A nanobody against a bacterial acyl carrier protein

Our target was an acyl carrier protein from Pseudomonadota, a member of the family of small proteins that shuttle acyl chains between enzymes. The site centred on one of its helices, together with the neighbouring loops and the end of another helix.

The target sequence: MSEQQVFEHISTIVTRILSDKGQSPATLTPSTELLGGGVGIDSLDLAMLVRELEEVMGFDPFENGFIEFRTAGELAKLYVR

The starting nanobody: EVQLVESGGGLVQAGGSLRLSCAASGRTISNDIVGWFRQAPGKERTFVARISSSGSEIYYADSVKGRFTISRDNAKNTVYLQMNSLKPEDTAIYYCAAIHEIGFNPKNLYWGQGTQVTVSS

Co-folded model of the target and the binder:
């Protein structure tokens, strides 16, 4: 799966998370910071995003320890094999 | 060892009330965001409510707004979900989850084992 395809999954999941909270969708770019970037998601939301990406992608890029990321693009790169 | 243990589930008639507890051990949750989620048979786990570490930011799913109240008692290391005016569609396994509010690391997300809530008509 390409980095762009992973990014599109991230955008879709974030949109649903915001909708579940009764909030307006945010427009993401690869440079958008996921926490504190005006997206409106918190650490629990981000953890749910990561869990859903593992389910979609079939593997956990954090299984051997946390790899830091800030932006949607940085997160997407972790799932590119 | 960190554990979250839900309790307070059971069988109740529609219109009734239940109070769920999420008690944490092995970790102080006073710095955590804590949320409640539920999963009905054959369905995905869905958001119910969440509360910030300070208790100042609280969110509810539209389906429970006005009926459910989330609260926390940091001295008891516990988060509660008061469920009023229960409906059969509230039937599910209810899970609590906690993660540090600051210093994000997905490996610090903890789930409880769940407590069953069954609402009969």
């Amino acid at each position: 799966m390409s980095e762009q395809q992973v990014f599109e999954h991230i955008s879709t999941i974030v949109t649903r998370i915001l909708s579940d909270k009764g909030q307006s969708p945010a427009t993401l770019t690869p440079s958008t910071e996921l926490l504190g970037g005006g997206v409106g998601i918190d650490s629990l939301d981000l953890a749910m995003l990561v869990r859903e990406l593992e389910e979609v992608m079939g593997f956990d890029p954090f299984e051997n320890g946390f790899i830091e990321f800030r932006t949607a693009g940085e997160l997407a790169k972790l799932y590119v094999r | 060892e960190v554990q979250l243990v839900e309790s307070g589930g059971g069988l109740v008639q529609a219109g009734g009330s239940l109070r769920l507890s999420c008690a944490a051990s092995g970790r102080t949750i006073s710095n955590d965001i804590v949320g409640w989620f539920r999963q009905a048979p054959g369905k995905e786990r869905t958001f119910v409510a969440r509360i910030s570490s300070s208790g100042s930011e609280i969110y509810y799913a539209d389906s429970v707004k006005g009926r459910f109240t989330i609260s926390r008692d940091n001295a008891k290391n516990t988060v509660y979900l008061q469920m009023n005016s229960l409906k059969p569609e509230d039937t599910a396994i209810y899970y609590c989850a906690a993660i540090h509010e600051i210093g994000f690391n997905p490996k610090n997300l903890y789930w409880g084992q769940g407590t069953q809530v069954t609402v009969s008509s």

Every structure and binding outcome here came from computer prediction, and none was measured. Residues are numbered sequentially along each chain, without an antibody numbering scheme.

Let us get our bearings. The target's central helix ran through S43 to R51, with D42 just before it. To one side lay a loop bearing D60, F62, F66 and F69, and to the other lay D20 and K21. The nanobody met the helix with CDR1, CDR3 and its framework, reached the aromatic loop with CDR3, and approached D20 and K21 with framework and CDR2. Each mutant was made from the current lead, initially this starting design, and compared with it.

We begin in CDR3. Introducing K107->P into the binder sharply lowered its predicted affinity. The lysine had formed a salt bridge with the target's D60 and rested against F62, but with proline the complex could not be placed reliably. Proline removes the charge and constrains the backbone, and either might have mattered.

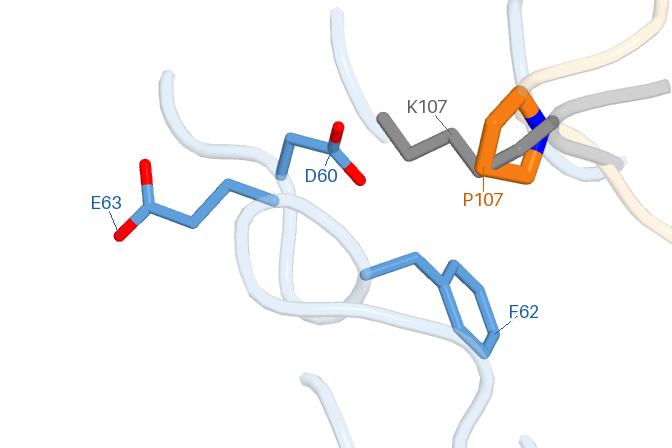
K107->P near the target's D60, F62 and E63, with the old side chain in gray, the new one in orange and target residues in blue. Dashes in these pictures mark polar contacts in a single prediction; some don't hold up in repeat predictions, and the text doesn't count them.

Relative to the current lead, G103->D in CDR3 strengthened the predicted association and was carried forward. Neither residue made a lasting contact with the target, although the binder's H100 gained a backbone hydrogen bond to the target's S43. Replacing a flexible glycine may have helped settle the loop.

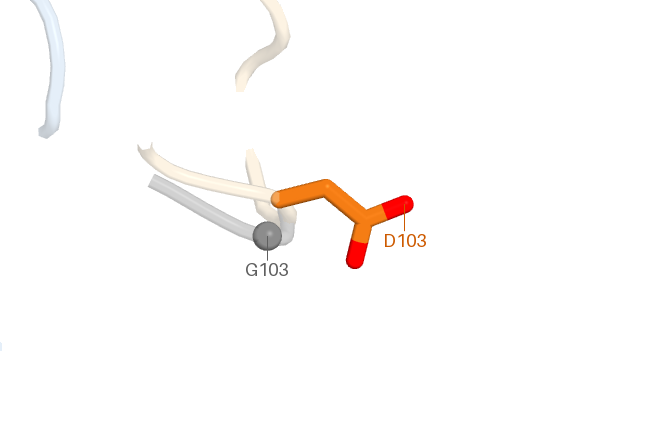
G103->D, with no target residue close enough to be drawn.

The predicted verdict on K107->N was improved binding, and this mutant became the current lead. It traded the D60 salt bridge and the packing on F62 for a hydrogen bond to the target's F62 backbone. Elsewhere, the binder's Y59 picked up the target's Q23, and the binder's R45 no longer sat close to the like-charged R51 of the target. The salt bridge was apparently dispensable when a short amide could engage the loop.

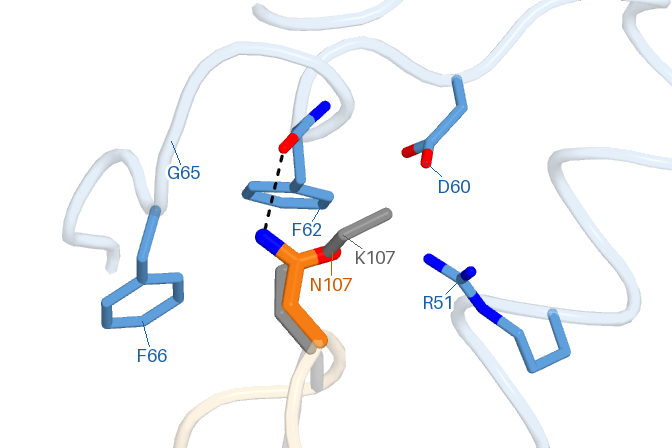
K107->N beside the target's D60, F62, G65 and F66.

Judged against the current lead, F104->Y in CDR3 conferred diminished binding in the model. The phenylalanine had nestled among the target's S43, L46, A47, F66 and F69. Tyrosine hydrogen-bonded to the backbones of L35 and R70 and packed against both, but lost S43 and A47. I would infer that the new polar bonds did not compensate for a poorer fit against the helix.

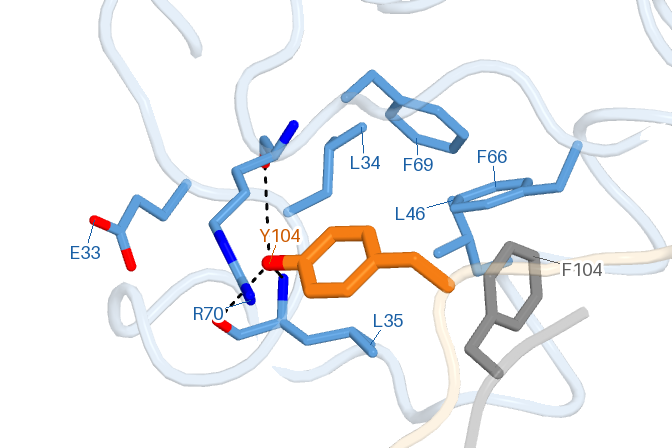
F104->Y among the target's L35, L46, F66, F69 and R70.

Over in CDR2, the S56->G mutant was predicted to be about as good a binder as the current lead, which stayed in place. Neither serine nor glycine engaged the target consistently, so there was probably little to lose.

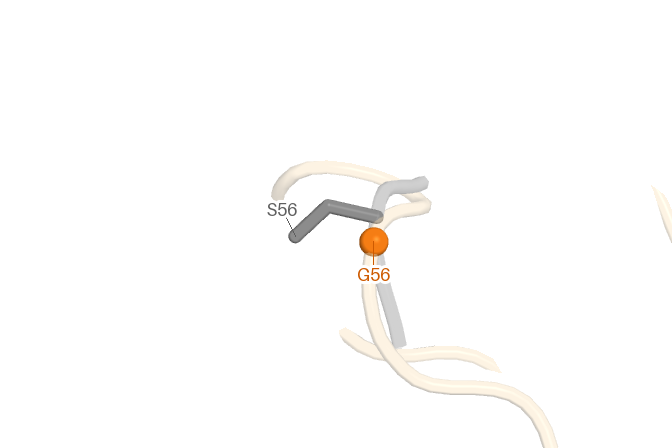
S56->G, with no target residue near enough to appear.

There was reason to expect that I33->V, in CDR1, made binding neither stronger nor weaker, and it was not adopted. Isoleucine had touched the target's D42 and L44, while the shorter valine kept only L44. The contact with D42 seemed to contribute little.

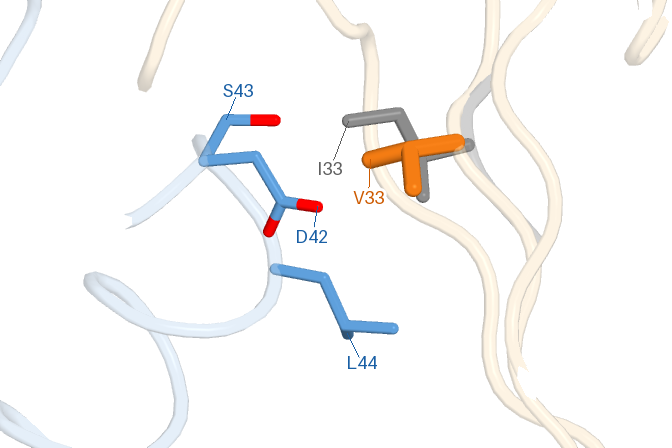
I33->V next to the target's D42, S43 and L44.

Introducing I99->L into CDR3 greatly lowered the predicted affinity. Both residues lay against the target's S43 and L44, so the contacts alone did not explain the drop. Isoleucine branches closer to the backbone than leucine does, and that shape may have suited the packing or the base of the loop.

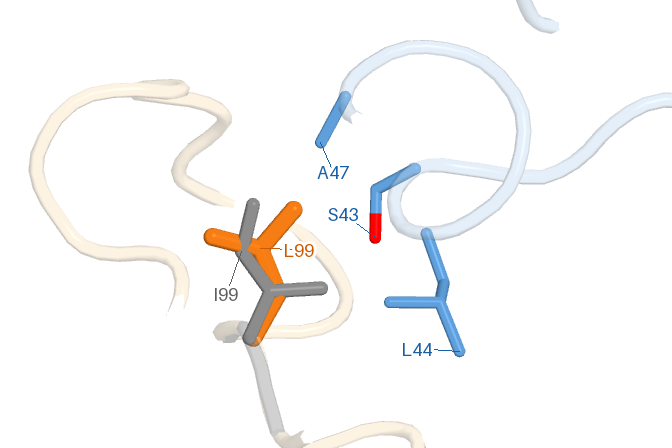
I99->L facing the target's S43, L44 and A47.

Relative to the current lead, L109->W in CDR3 severely weakened the modelled association. Leucine had sat against A47 on the target's helix, and with tryptophan no dependable arrangement of the complex emerged. A plausible reading is that the large indole ring had no room there.

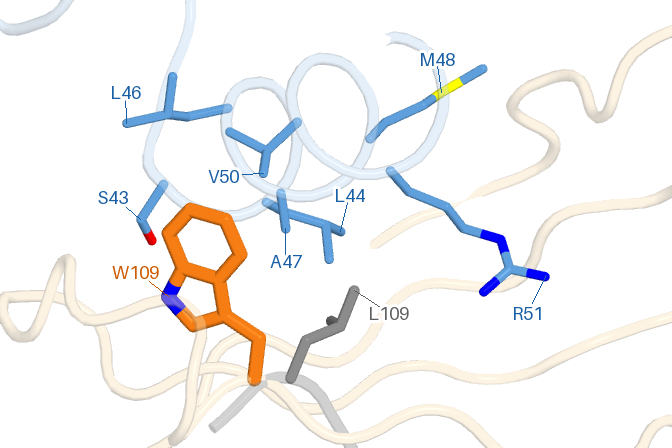
L109->W along the target's helix, including A47, M48, V50 and R51.

The computed verdict on N107->G was greatly reduced binding. The hydrogen bond to the target's F62 backbone disappeared, and glycine offered no stable contact in its place. It may also have loosened CDR3.

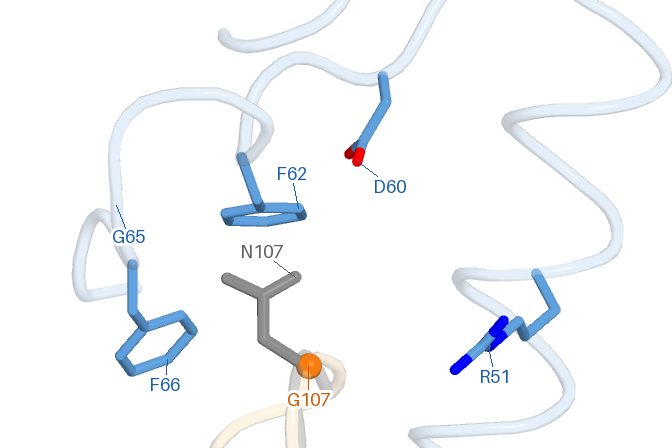
N107->G near the target's D60, F62, G65 and F66.

Judged against the current lead, F104->M conferred much poorer predicted binding. Methionine kept the target's L46 and F69 and reached L35, but gave up S43, A47 and F66. Notice that tyrosine had also lost S43 and A47. Together these mutants suggested that the pocket suited a flat, nonpolar ring spanning the helix and the aromatic loop.

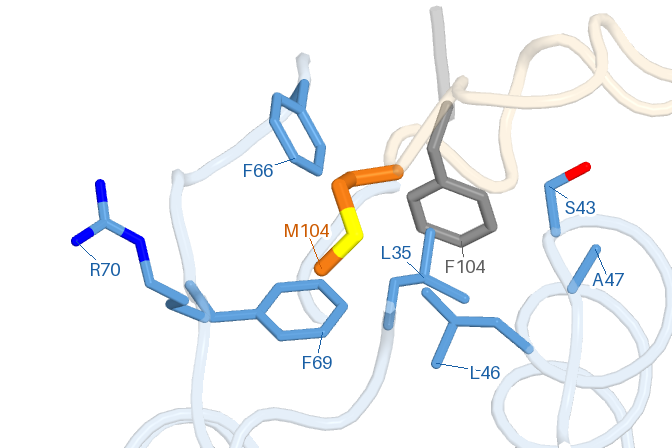
F104->M among the target's L35, S43, L46, A47, F66 and F69.

The E101->T mutant, also in CDR3, was predicted to be a worse binder than the current lead. The backbone hydrogen bond to the target's S43 survived. Farther away, the binder's R50 stopped packing on the target's D42, and its Y59 lost the target's Q23. The effect may therefore have been indirect, through a small shift in how the nanobody sat.

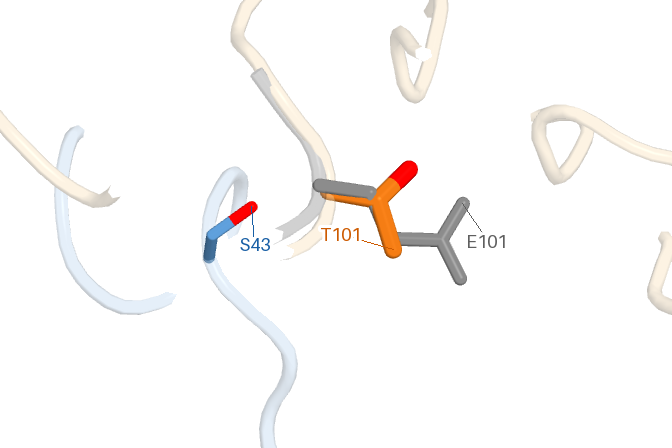
E101->T beside the target's S43.

There was reason to expect that P106->L, in CDR3, made binding much weaker. Leucine retained the proline's contacts with the target's V50, F62 and F66, and even added A47. Across the interface, however, the binder's F47 came away from the target's D20 and K21, and its Y59 from Q23. Proline's compact, rigid ring probably helped both sides of the interface to fit at once.

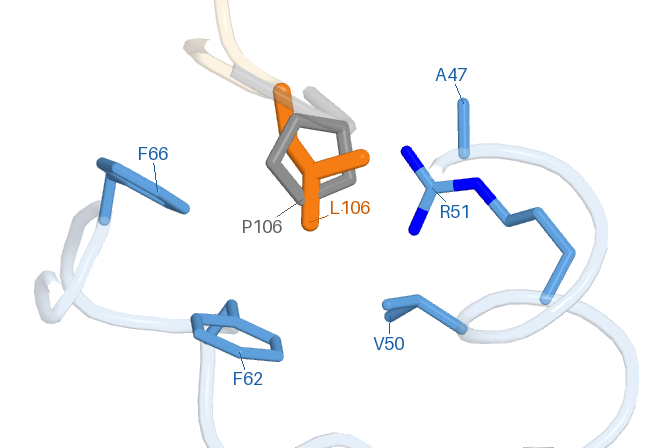
P106->L against the target's A47, V50, F62 and F66.

Introducing N105->R next door markedly lowered the predicted affinity. Arginine leaned on the target's F66 as asparagine had, but again the binder's F47 lost D20 and K21. The long, charged side chain may have disturbed the seating of the nanobody while gaining no new partner.

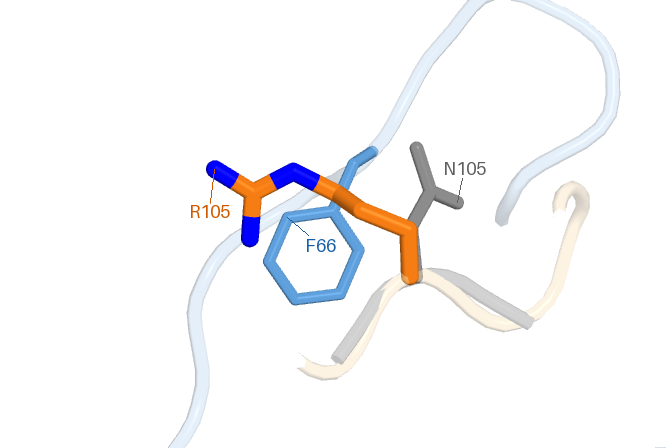
N105->R beside the target's F66.

Relative to the current lead, N107->I greatly weakened the predicted association. Isoleucine packed on the target's F62, G65 and F66, but lacked the hydrogen bond. The binder's F47 lost the target's D20 and K21, its R50 stopped packing on D42, and its R45 returned to the vicinity of R51. Taken with proline and glycine, this suggested that position 107 needed a polar side chain able to engage the target's loop.

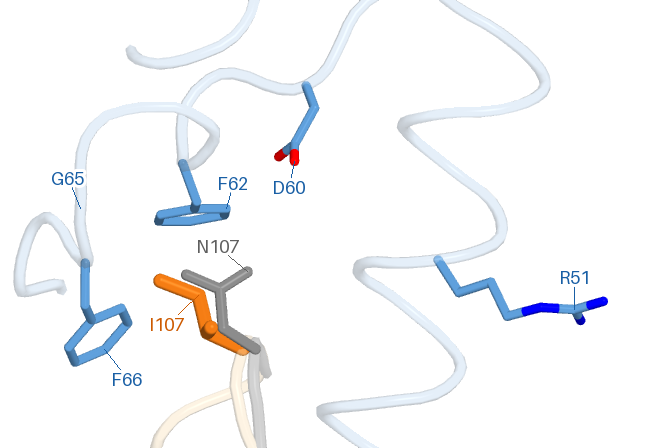
N107->I near the target's F62, G65 and F66.

The predicted verdict on R50->Q, in CDR2, was improved binding, and it joined the current lead. Arginine had formed a salt bridge with the target's D42, but had also placed its positive charge near the target's K21. Glutamine hydrogen-bonded to D42 and packed on L44. A neutral amide presumably satisfied the acid without repelling the lysine.

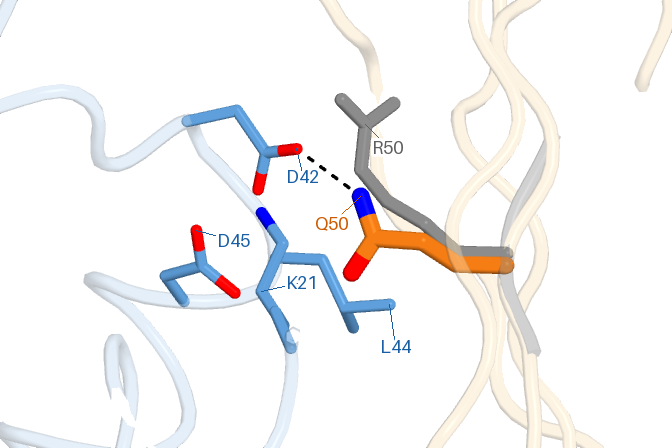
R50->Q among the target's K21, D42, L44 and D45.

Judged against the current lead, I33->N conferred no appreciable change in predicted binding and was not kept. Asparagine stayed against the target's D42 and exchanged the L44 contact for a hydrogen bond to S43. The binder's Q50 also reached the target's K21, and its H100 made a backbone hydrogen bond to S43. As with valine, this position seemed able to vary its contacts at little cost.

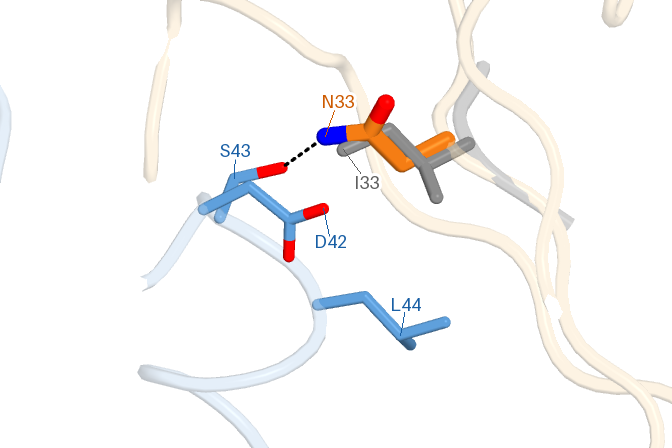
I33->N next to the target's D42, S43 and L44.

That brings us to the best design, which carried G103->D, K107->N and R50->Q. It was predicted to bind far better than the starting nanobody, and its interface was modelled with confidence.

The final sequence: EVQLVESGGGLVQAGGSLRLSCAASGRTISNDIVGWFRQAPGKERTFVAQISSSGSEIYYADSVKGRFTISRDNAKNTVYLQMNSLKPEDTAIYYCAAIHEIDFNPNNLYWGQGTQVTVSS

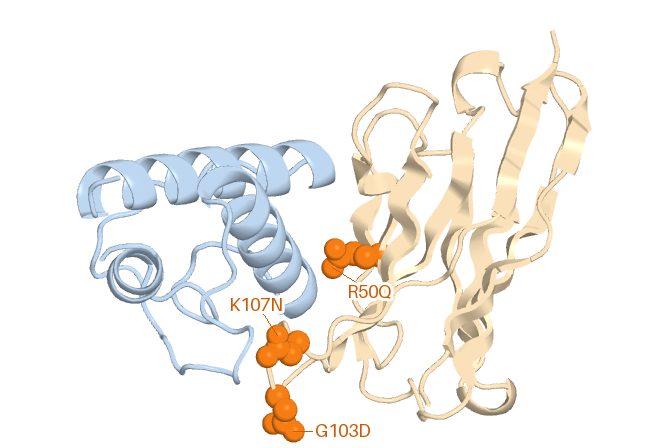
The whole final complex, with the target in pale blue, the binder in pale orange and the side chains that differ from the start as orange spheres.

So what did this target want from a binder? The predictions favored a closely fitted nonpolar core in CDR3. That meant the phenyl ring of F104 between the target's helix and its F66 and F69, the compact P106 against V50, F62 and F66, the beta-branched I99 against S43 and L44, and the moderately sized L109 on A47 and M48. The binder's F37, F47, Y59 and W111 completed the surface, though they were never varied.

Around that core, the predictions favored neutral amides: N107 for the target's F62 backbone, Q50 for D42 with K21 nearby, and N105 beside F66. They also preferred aspartate to glycine at binder position 103 and glutamate to threonine at 101, while positions 33 and 56 tolerated the replacements tried. They argued against extra bulk at 105, 106 or 109, against altering the side-chain shape at 99 or 104, against losing the polar contact at 107, and against a positive charge beside the target's K21. A new local contact was no guarantee of better predicted binding, especially when the far side of the interface let go.